The target is a DUF5348 domain-containing protein from Anaerostipes hadrus, possibly just one domain of it. Its site spans strands, loops and helices, mixing hydrophobic side chains with charged and polar ones. The binder is an antibody Fv. All structures and binding effects described here are computed, not measured.

Target sequence: MRKAEFEQKYLGERVQIELFNGRVLTGFLEKTGDERFKNNPDLYLRKGYYCLIETLESQDNVDFFIFRFSHVQKIKFV

Starting Fv: VH: QVQLQESGPELVKPGASVKISCKASGYTFTDYFMSWVKQSNGKSLEWIGIILDDNGNTNYNQKFKGKATLTVDQASSTAYMQLNSLTSEDSAVYYCVRTIEGYGAMDYWGQGTTLTVSS VL: DIVLTQSPSSIYASLGERVTLTCKASQDIKNNLNWFQQKPGKSPKTLIYRTNILADGVPSRFSGGGSGQDYSLTISSLEFEDIGIYYCLQNLGMRYTFGGGTRLEIK

Predicted structure:
Amino acid sequence: MRKAEFEQKYLGERVQIELFNGRVLTGFLEKTGDERFKNNPDLYLRKGYYCLIETLESQDNVDFFIFRFSHVQKIKFV
Amino acid sequence: QVQLQESGPELVKPGASVKISCKASGYTFTDYFMSWVKQSNGKSLEWIGIILDDNGNTNYNQKFKGKATLTVDQASSTAYMQLNSLTSEDSAVYYCVRTIEGYGAMDYWGQGTTLTVSS
Amino acid sequence: DIVLTQSPSSIYASLGERVTLTCKASQDIKNNLNWFQQKPGKSPKTLIYRTNILADGVPSRFSGGGSGQDYSLTISSLEFEDIGIYYCLQNLGMRYTFGGGTRLEIK
Repeated sequence: MRKAEFEQKYLGERVQIELFNGRVLTGFLEKTGDERFKNNPDLYLRKGYYCLIETLESQDNVDFFIFRFSHVQKIKFV
Repeated sequence: QVQLQESGPELVKPGASVKISCKASGYTFTDYFMSWVKQSNGKSLEWIGIILDDNGNTNYNQKFKGKATLTVDQASSTAYMQLNSLTSEDSAVYYCVRTIEGYGAMDYWGQGTTLTVSS
Repeated sequence: DIVLTQSPSSIYASLGERVTLTCKASQDIKNNLNWFQQKPGKSPKTLIYRTNILADGVPSRFSGGGSGQDYSLTISSLEFEDIGIYYCLQNLGMRYTFGGGTRLEIK
């Protein structure tokens, strides 16, 4: 799957992702460096990655995971 | 086997700068992140910052902004930390620590670099 | 900043004994709790991450648990090689803070 297709299908959706190291992550798929994160330095300044965020409703003490597109082995909606 | 080989011990005067290296082997360098940790008095541990070794993006503990600068050289699979304006409070052991993507966990530690700042 | 409090500061235990170390966070850290061991003169070695995931090569006698603010590391049967200092570490939001450590010794 190409990056553009990945983004079109999954950005903003709640997904389960398996990384190349076998770790399974769950959350809302977003792109790091996106303007929506301008008030969250951890997600805004770390451009060029993707994240899974626990929730989009609160910015304080939110659990998130950061990963590279090329490291995604499997993805499904949840 | 994963190995992080740090540069040797440093003895420096106050006000100087030092650059500590961390050479990685046994894995693909650009597949991971690198954190740096300070250990004072053989006990107290503090996170300094993290660098994403594929693009050089950094995030620092606010306490270490202006003190530490993290860089990487992908060609040599080496991470660097420069410490500026050294004082006796900077005397510590400094570790590089491989940090896994996703969970953000620290999984392999370097052997440590002892820095002594003597007046 | 999230503060981690480890207790007790020292444990003296016999070989074969079950040992439990605790780590309390100042707020809910959502299972972002890790444990590592440091032997004298040695670099740290990660034992557990994300509360209960054993790192590669770590003996099965080590296990982790907890949730919210309260976490534990258990050694089911203490061995001589387990002597050292055990630290907890939290990484919520990829920002890291460390506990003060628990020193484990054989009586």

Heavy-chain residues carry the prefix H:, light-chain residues L:, and target residues no prefix. Numbering is sequential along each chain. Each mutant is made from and compared with the current lead, initially the starting Fv.

## Mutant 1

L:Leu92Val shortens a CDR-L3 side chain that rests against Asn61 and Asp63. Predicted affinity decreases sharply, and no reliable binding pose emerges. Valine may be too short to reach this target loop.

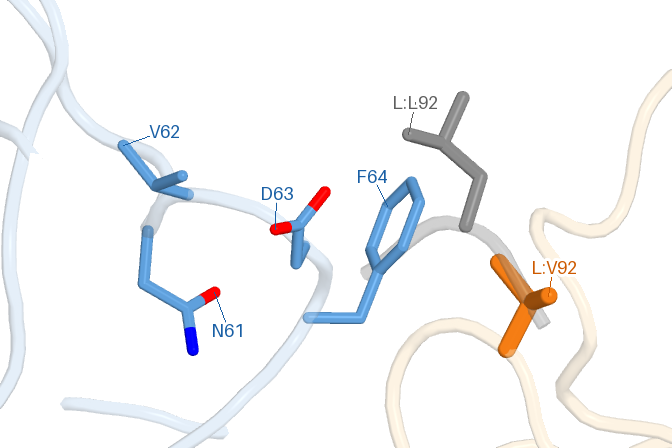
L:Leu92Val beside Asn61 and Asp63, with the old side chain in gray, the new one in orange and target residues in blue. In every panel, a dashed line is a polar contact in that particular model; some don't hold up in repeat predictions, and the text doesn't count them.

## Mutant 2

L:Leu92Phe puts an aromatic ring in place of the same leucine, next to Asn61 and Asp63. The result is a large decrease in predicted affinity, with an uncertain pose. Since smaller and larger hydrophobic residues both fare poorly, leucine's shape probably matters.

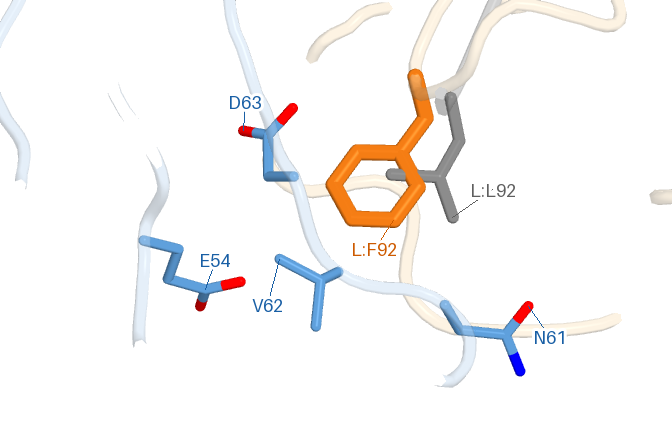
L:Leu92Phe overlaid on the current lead's pose, near Glu54, Asn61 and Asp63.

## Mutant 3

H:Tyr32Arg, H:Asn55Gly and L:Tyr49Arg come together. In CDR-H1, H:Tyr32 grazes Phe20; in CDR-H2, H:Asn55 hydrogen-bonds to the Lys47 backbone; and framework residue L:Tyr49 hydrogen-bonds to Arg23.

Predicted affinity decreases greatly, and the Fv cannot be placed with confidence. An arginine facing Arg23 could be repelled, though no mutation is tested separately.

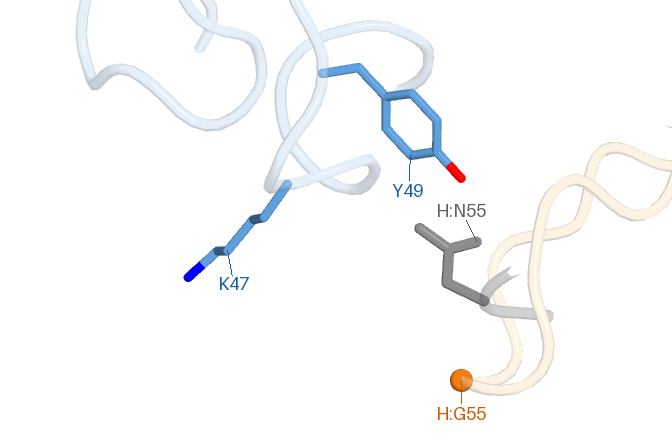
H:Asn55Gly beside the target's Lys47 and Tyr49.

## Mutant 4

This mutant combines H:Asn55Asp and H:Gly56Asp in CDR-H2 with L:Arg95Lys in CDR-L3. The asparagine bonds to the Lys47 backbone, the glycine has no lasting target contact, and the arginine forms a salt bridge with Asp42.

Predicted affinity increases, and all three mutations enter the current lead. L:Lys95 keeps the salt bridge, while neither new aspartate steadily touches the target. H:Asp53 now packs against the target's Tyr49 and takes over hydrogen bonding to it from H:Asp54, and H:Asp31 loses contact with His71. Added negative charge may suit the basic patch of Arg46, Lys47 and Arg68, but the credit cannot be assigned to one mutation.

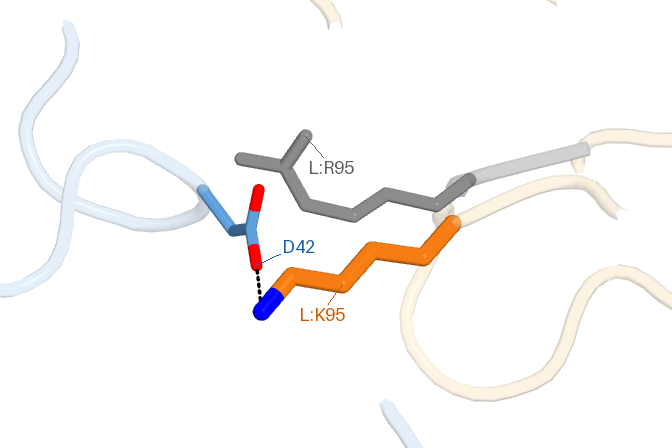
L:Arg95Lys with Asp42.

## Mutant 5

L:Asn32Ser shortens a CDR-L1 residue that hydrogen-bonds to Asp63. A steep decrease in predicted affinity follows, leaving no dependable pose. Serine can also donate a hydrogen bond, but perhaps cannot reach the carboxylate.

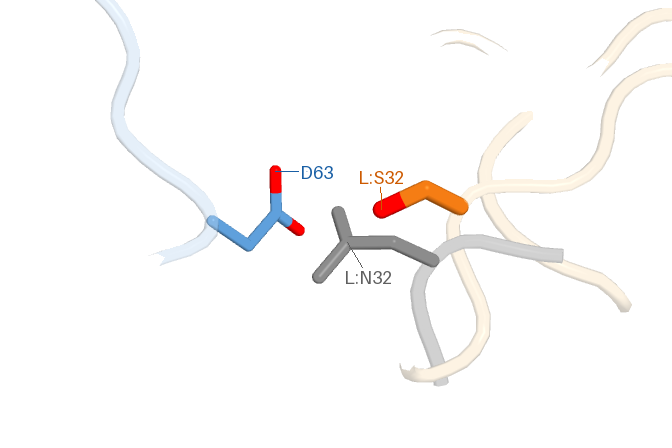
L:Asn32Ser with Asp63.

## Mutant 6

L:Gly93Met adds a side chain in CDR-L3, where glycine only brushes Asp42, Val62, Asp63 and Phe64. Predicted affinity increases, so this becomes the current lead.

The methionine lies against Val62 and Phe64, suggesting that its flexible, nonpolar chain fills spare room. Elsewhere, L:Leu92 loses its Asp63 contact, while H:Tyr103 packs against Phe65 and L:Arg50 pairs with Asp63, as they do in the starting Fv.

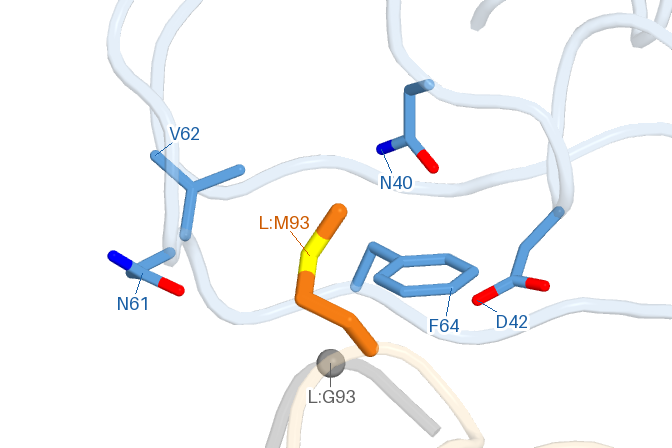
L:Gly93Met among Asn61, Val62 and Phe64.

## Mutant 7

H:Thr30Ser removes a methyl group from a CDR-H1 residue whose backbone hydrogen-bonds to Arg68. Here predicted affinity decreases. The backbone bond survives, H:Tyr103 gains a hydrogen bond to the Val24 backbone, and L:Met93 loses touch with Val62. These contacts do not clearly explain the result.

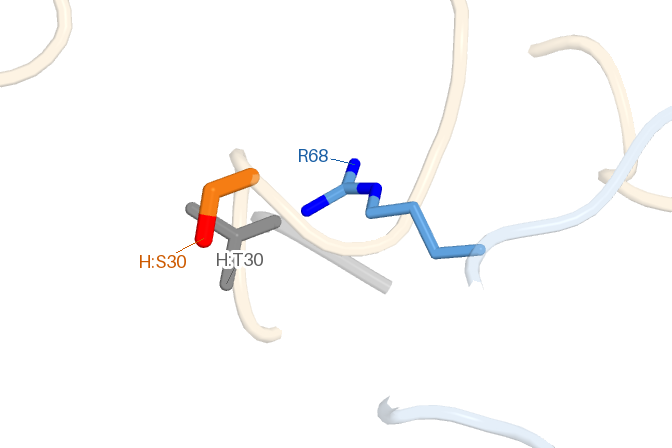
H:Thr30Ser with Arg68.

## Mutant 8

H:Thr30Ile accompanies H:Ile50Met and H:Asn59His in CDR-H2. The threonine's backbone bonds to Arg68, H:Ile50 makes no persistent target contact, and H:Asn59 hydrogen-bonds to Asp42.

Predicted affinity decreases markedly, and the pose becomes unclear. Histidine may fit poorly beside Asp42, or the other mutations may disturb the antibody's loops.

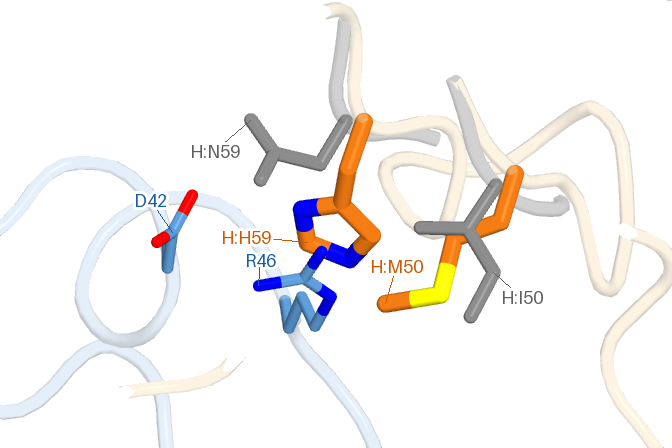
H:Asn59His and H:Ile50Met overlaid on the current lead's pose, near Asp42 and Arg46.

## Mutant 9

H:Asp31Asn neutralizes a CDR-H1 residue that sits against Phe20. Predicted affinity is essentially unchanged, and the current lead keeps its aspartate. The asparagine retains the Phe20 contact and adds a hydrogen bond to His71, which may merely repay the cost of displacing water.

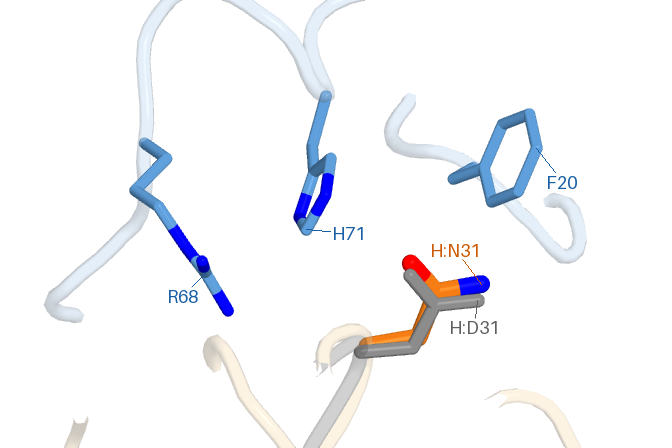
H:Asp31Asn with Phe20, Arg68 and His71.

## Mutant 10

H:Phe33Tyr, H:Leu52Tyr and H:Tyr103Trp enlarge a residue in each heavy-chain CDR. On the target, H:Phe33 touches Tyr49, H:Leu52 touches Arg46 and Tyr49, and H:Tyr103 lies across Arg23, Leu25 and Phe65.

Together they greatly decrease predicted affinity, and no convincing pose remains. Crowding at one or more of these positions is a plausible cause.

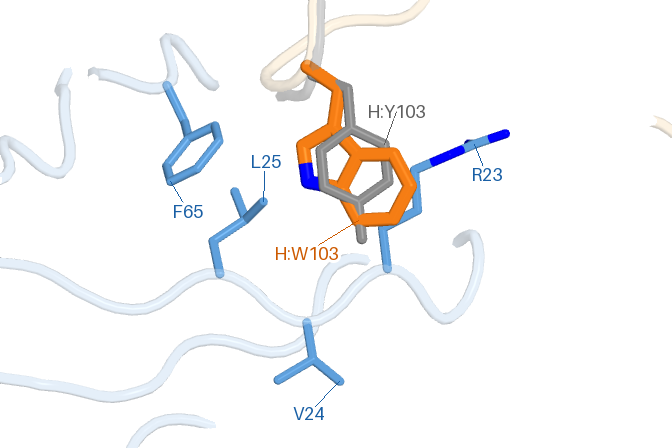
H:Tyr103Trp overlaid on the current lead's pose, near Arg23, Leu25 and Phe65.

## Mutant 11

H:Gly104Gln replaces a CDR-H3 glycine that has no stable contact with the target. Predicted affinity increases, and the mutation joins the current lead.

The glutamine hydrogen-bonds to the backbones of Phe64 and Ile66 and packs against Phe65 and Ile66. Its amide likely satisfies exposed polar groups on the strand while its methylenes cover nonpolar surface. The H:Leu52 backbone also gains a hydrogen bond to Arg68, and L:Met93 gives up its Val62 contact.

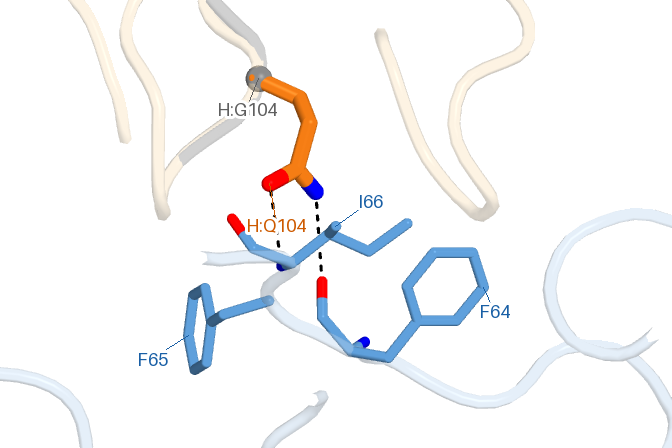
H:Gly104Gln alongside Phe64, Phe65 and Ile66.

## Mutant 12

H:Ile100Leu and H:Gly102Thr in CDR-H3 are combined with L:Leu92Phe. H:Ile100 contacts Arg23, H:Gly102 bonds backbone to backbone with Ile66, and L:Leu92 contacts Asn61.

The decrease in predicted affinity is large, with no well-defined pose. L:Leu92Phe, unfavorable alone in the starting Fv, could account for it. Threonine might also obstruct the close approach to the target strand.

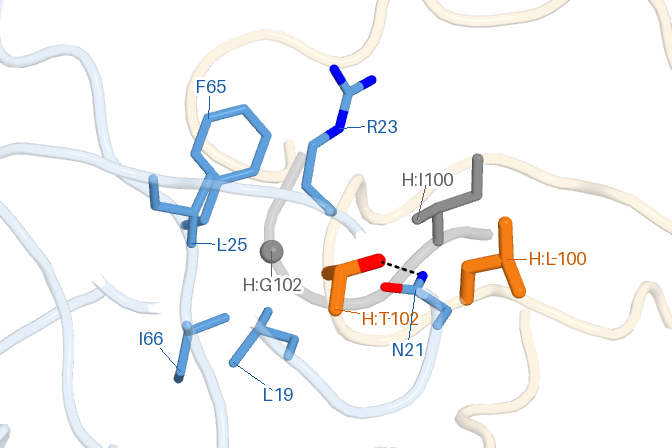
H:Gly102Thr and H:Ile100Leu near Arg23, Phe65 and Ile66.

## Mutant 13

The mutations are H:Thr30Val, H:Glu101Asp and L:Met93Thr. The H:Thr30 backbone bonds to Arg68, and L:Met93 rests on Asn61 and Phe64. In CDR-H3, H:Glu101 packs against Phe67 and His71 and hydrogen-bonds to His71 and the Arg68 backbone.

Predicted affinity decreases strongly, and the binding geometry is uncertain. The shorter aspartate and threonine may miss their partners, although the individual effects are unresolved.

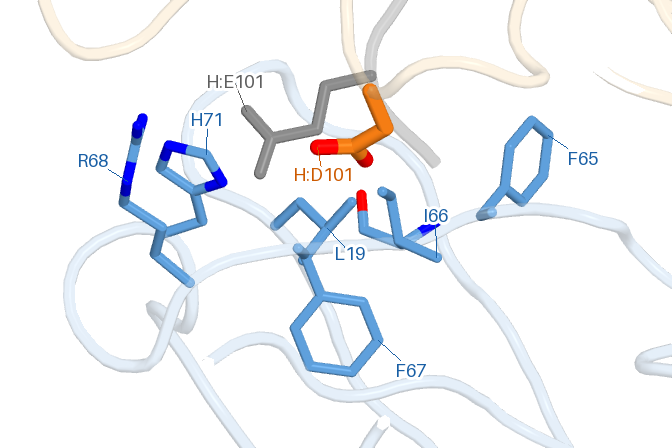
H:Glu101Asp near Phe67, Arg68 and His71.

## Mutant 14

H:Asn57Ser alters a CDR-H2 residue that hydrogen-bonds to the Lys47 backbone and leans on the target's Tyr49. This sharply decreases predicted affinity. Serine only skims those residues, H:Asp53 stops packing against Tyr49, and the H:Thr58 backbone loses its hydrogen bond to Arg46. The asparagine therefore seems to anchor its neighbors as well.

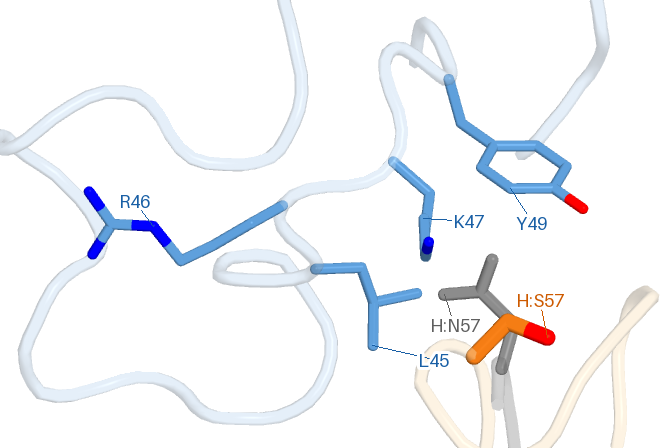
H:Asn57Ser beside the target's Arg46, Lys47 and Tyr49.

## Mutant 15

H:Phe33Tyr, H:Leu52Ile and H:Glu101Asp each introduce a close chemical relative. H:Phe33 and H:Leu52 contact the target's Tyr49, the H:Leu52 backbone bonds to Arg68, and H:Glu101 engages Phe67, Arg68 and His71.

Predicted affinity decreases by a wide margin, and no trustworthy pose is found. H:Glu101Asp is shared with mutant 13, so lost reach is a suspect, but altered packing around Tyr49 could also be responsible.

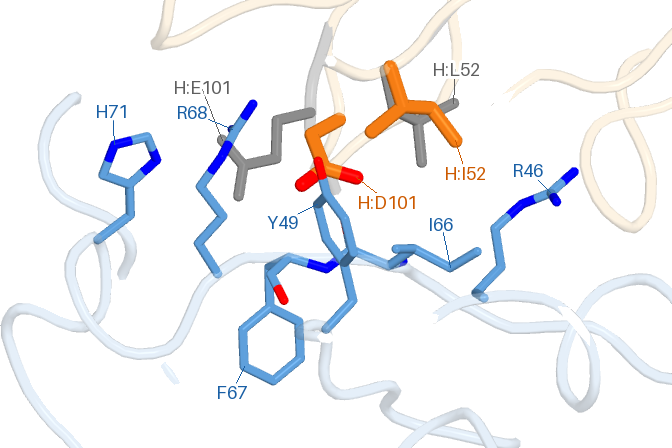
H:Glu101Asp and H:Leu52Ile overlaid on the current lead's pose, near the target's Tyr49, Arg68 and His71.

## The best design

Mutant 11 is the best overall, carrying H:Asn55Asp, H:Gly56Asp, H:Gly104Gln, L:Gly93Met and L:Arg95Lys. Its predicted affinity is far above that of the starting Fv, and its interface is modelled with confidence.

Final Fv: VH: QVQLQESGPELVKPGASVKISCKASGYTFTDYFMSWVKQSNGKSLEWIGIILDDDDNTNYNQKFKGKATLTVDQASSTAYMQLNSLTSEDSAVYYCVRTIEGYQAMDYWGQGTTLTVSS VL: DIVLTQSPSSIYASLGERVTLTCKASQDIKNNLNWFQQKPGKSPKTLIYRTNILADGVPSRFSGGGSGQDYSLTISSLEFEDIGIYYCLQNLMMKYTFGGGTRLEIK

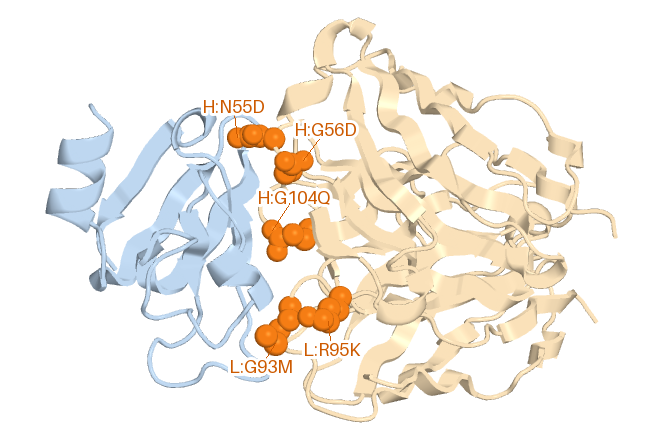
The final complex, with the target in pale blue, the binder in pale orange and side chains that differ from the start as orange spheres.

## What the target wants

The predictions favor a binder that follows the strand from Phe64 to Phe67. H:Gly102 pairs with its backbone, flanked by the long acidic H:Glu101 and the aromatic H:Tyr103. The clearest gains replace glycines that make little contact, supplying a long amide at H:104 and a flexible hydrophobic side chain at L:93.

Around that core, the models favor leucine at L:92, asparagine at L:32 facing Asp63, asparagine at H:57 facing Lys47 and Tyr49, and threonine over serine at H:30. H:Phe33 and H:Leu52 cover the target's Tyr49, while the positive L:Lys30, L:Arg50 and L:Lys95 meet Glu54, Asp63 and Asp42, respectively. Aspartates at H:55 and H:56 are supported only as a set with L:Lys95.

The predictions argue against shortening either of those asparagines to serine, or resizing L:Leu92. They also disfavor bulkier aromatics at H:33, H:52 and H:103, aspartate at H:101 and threonine at H:102, though that evidence comes only from combined mutations.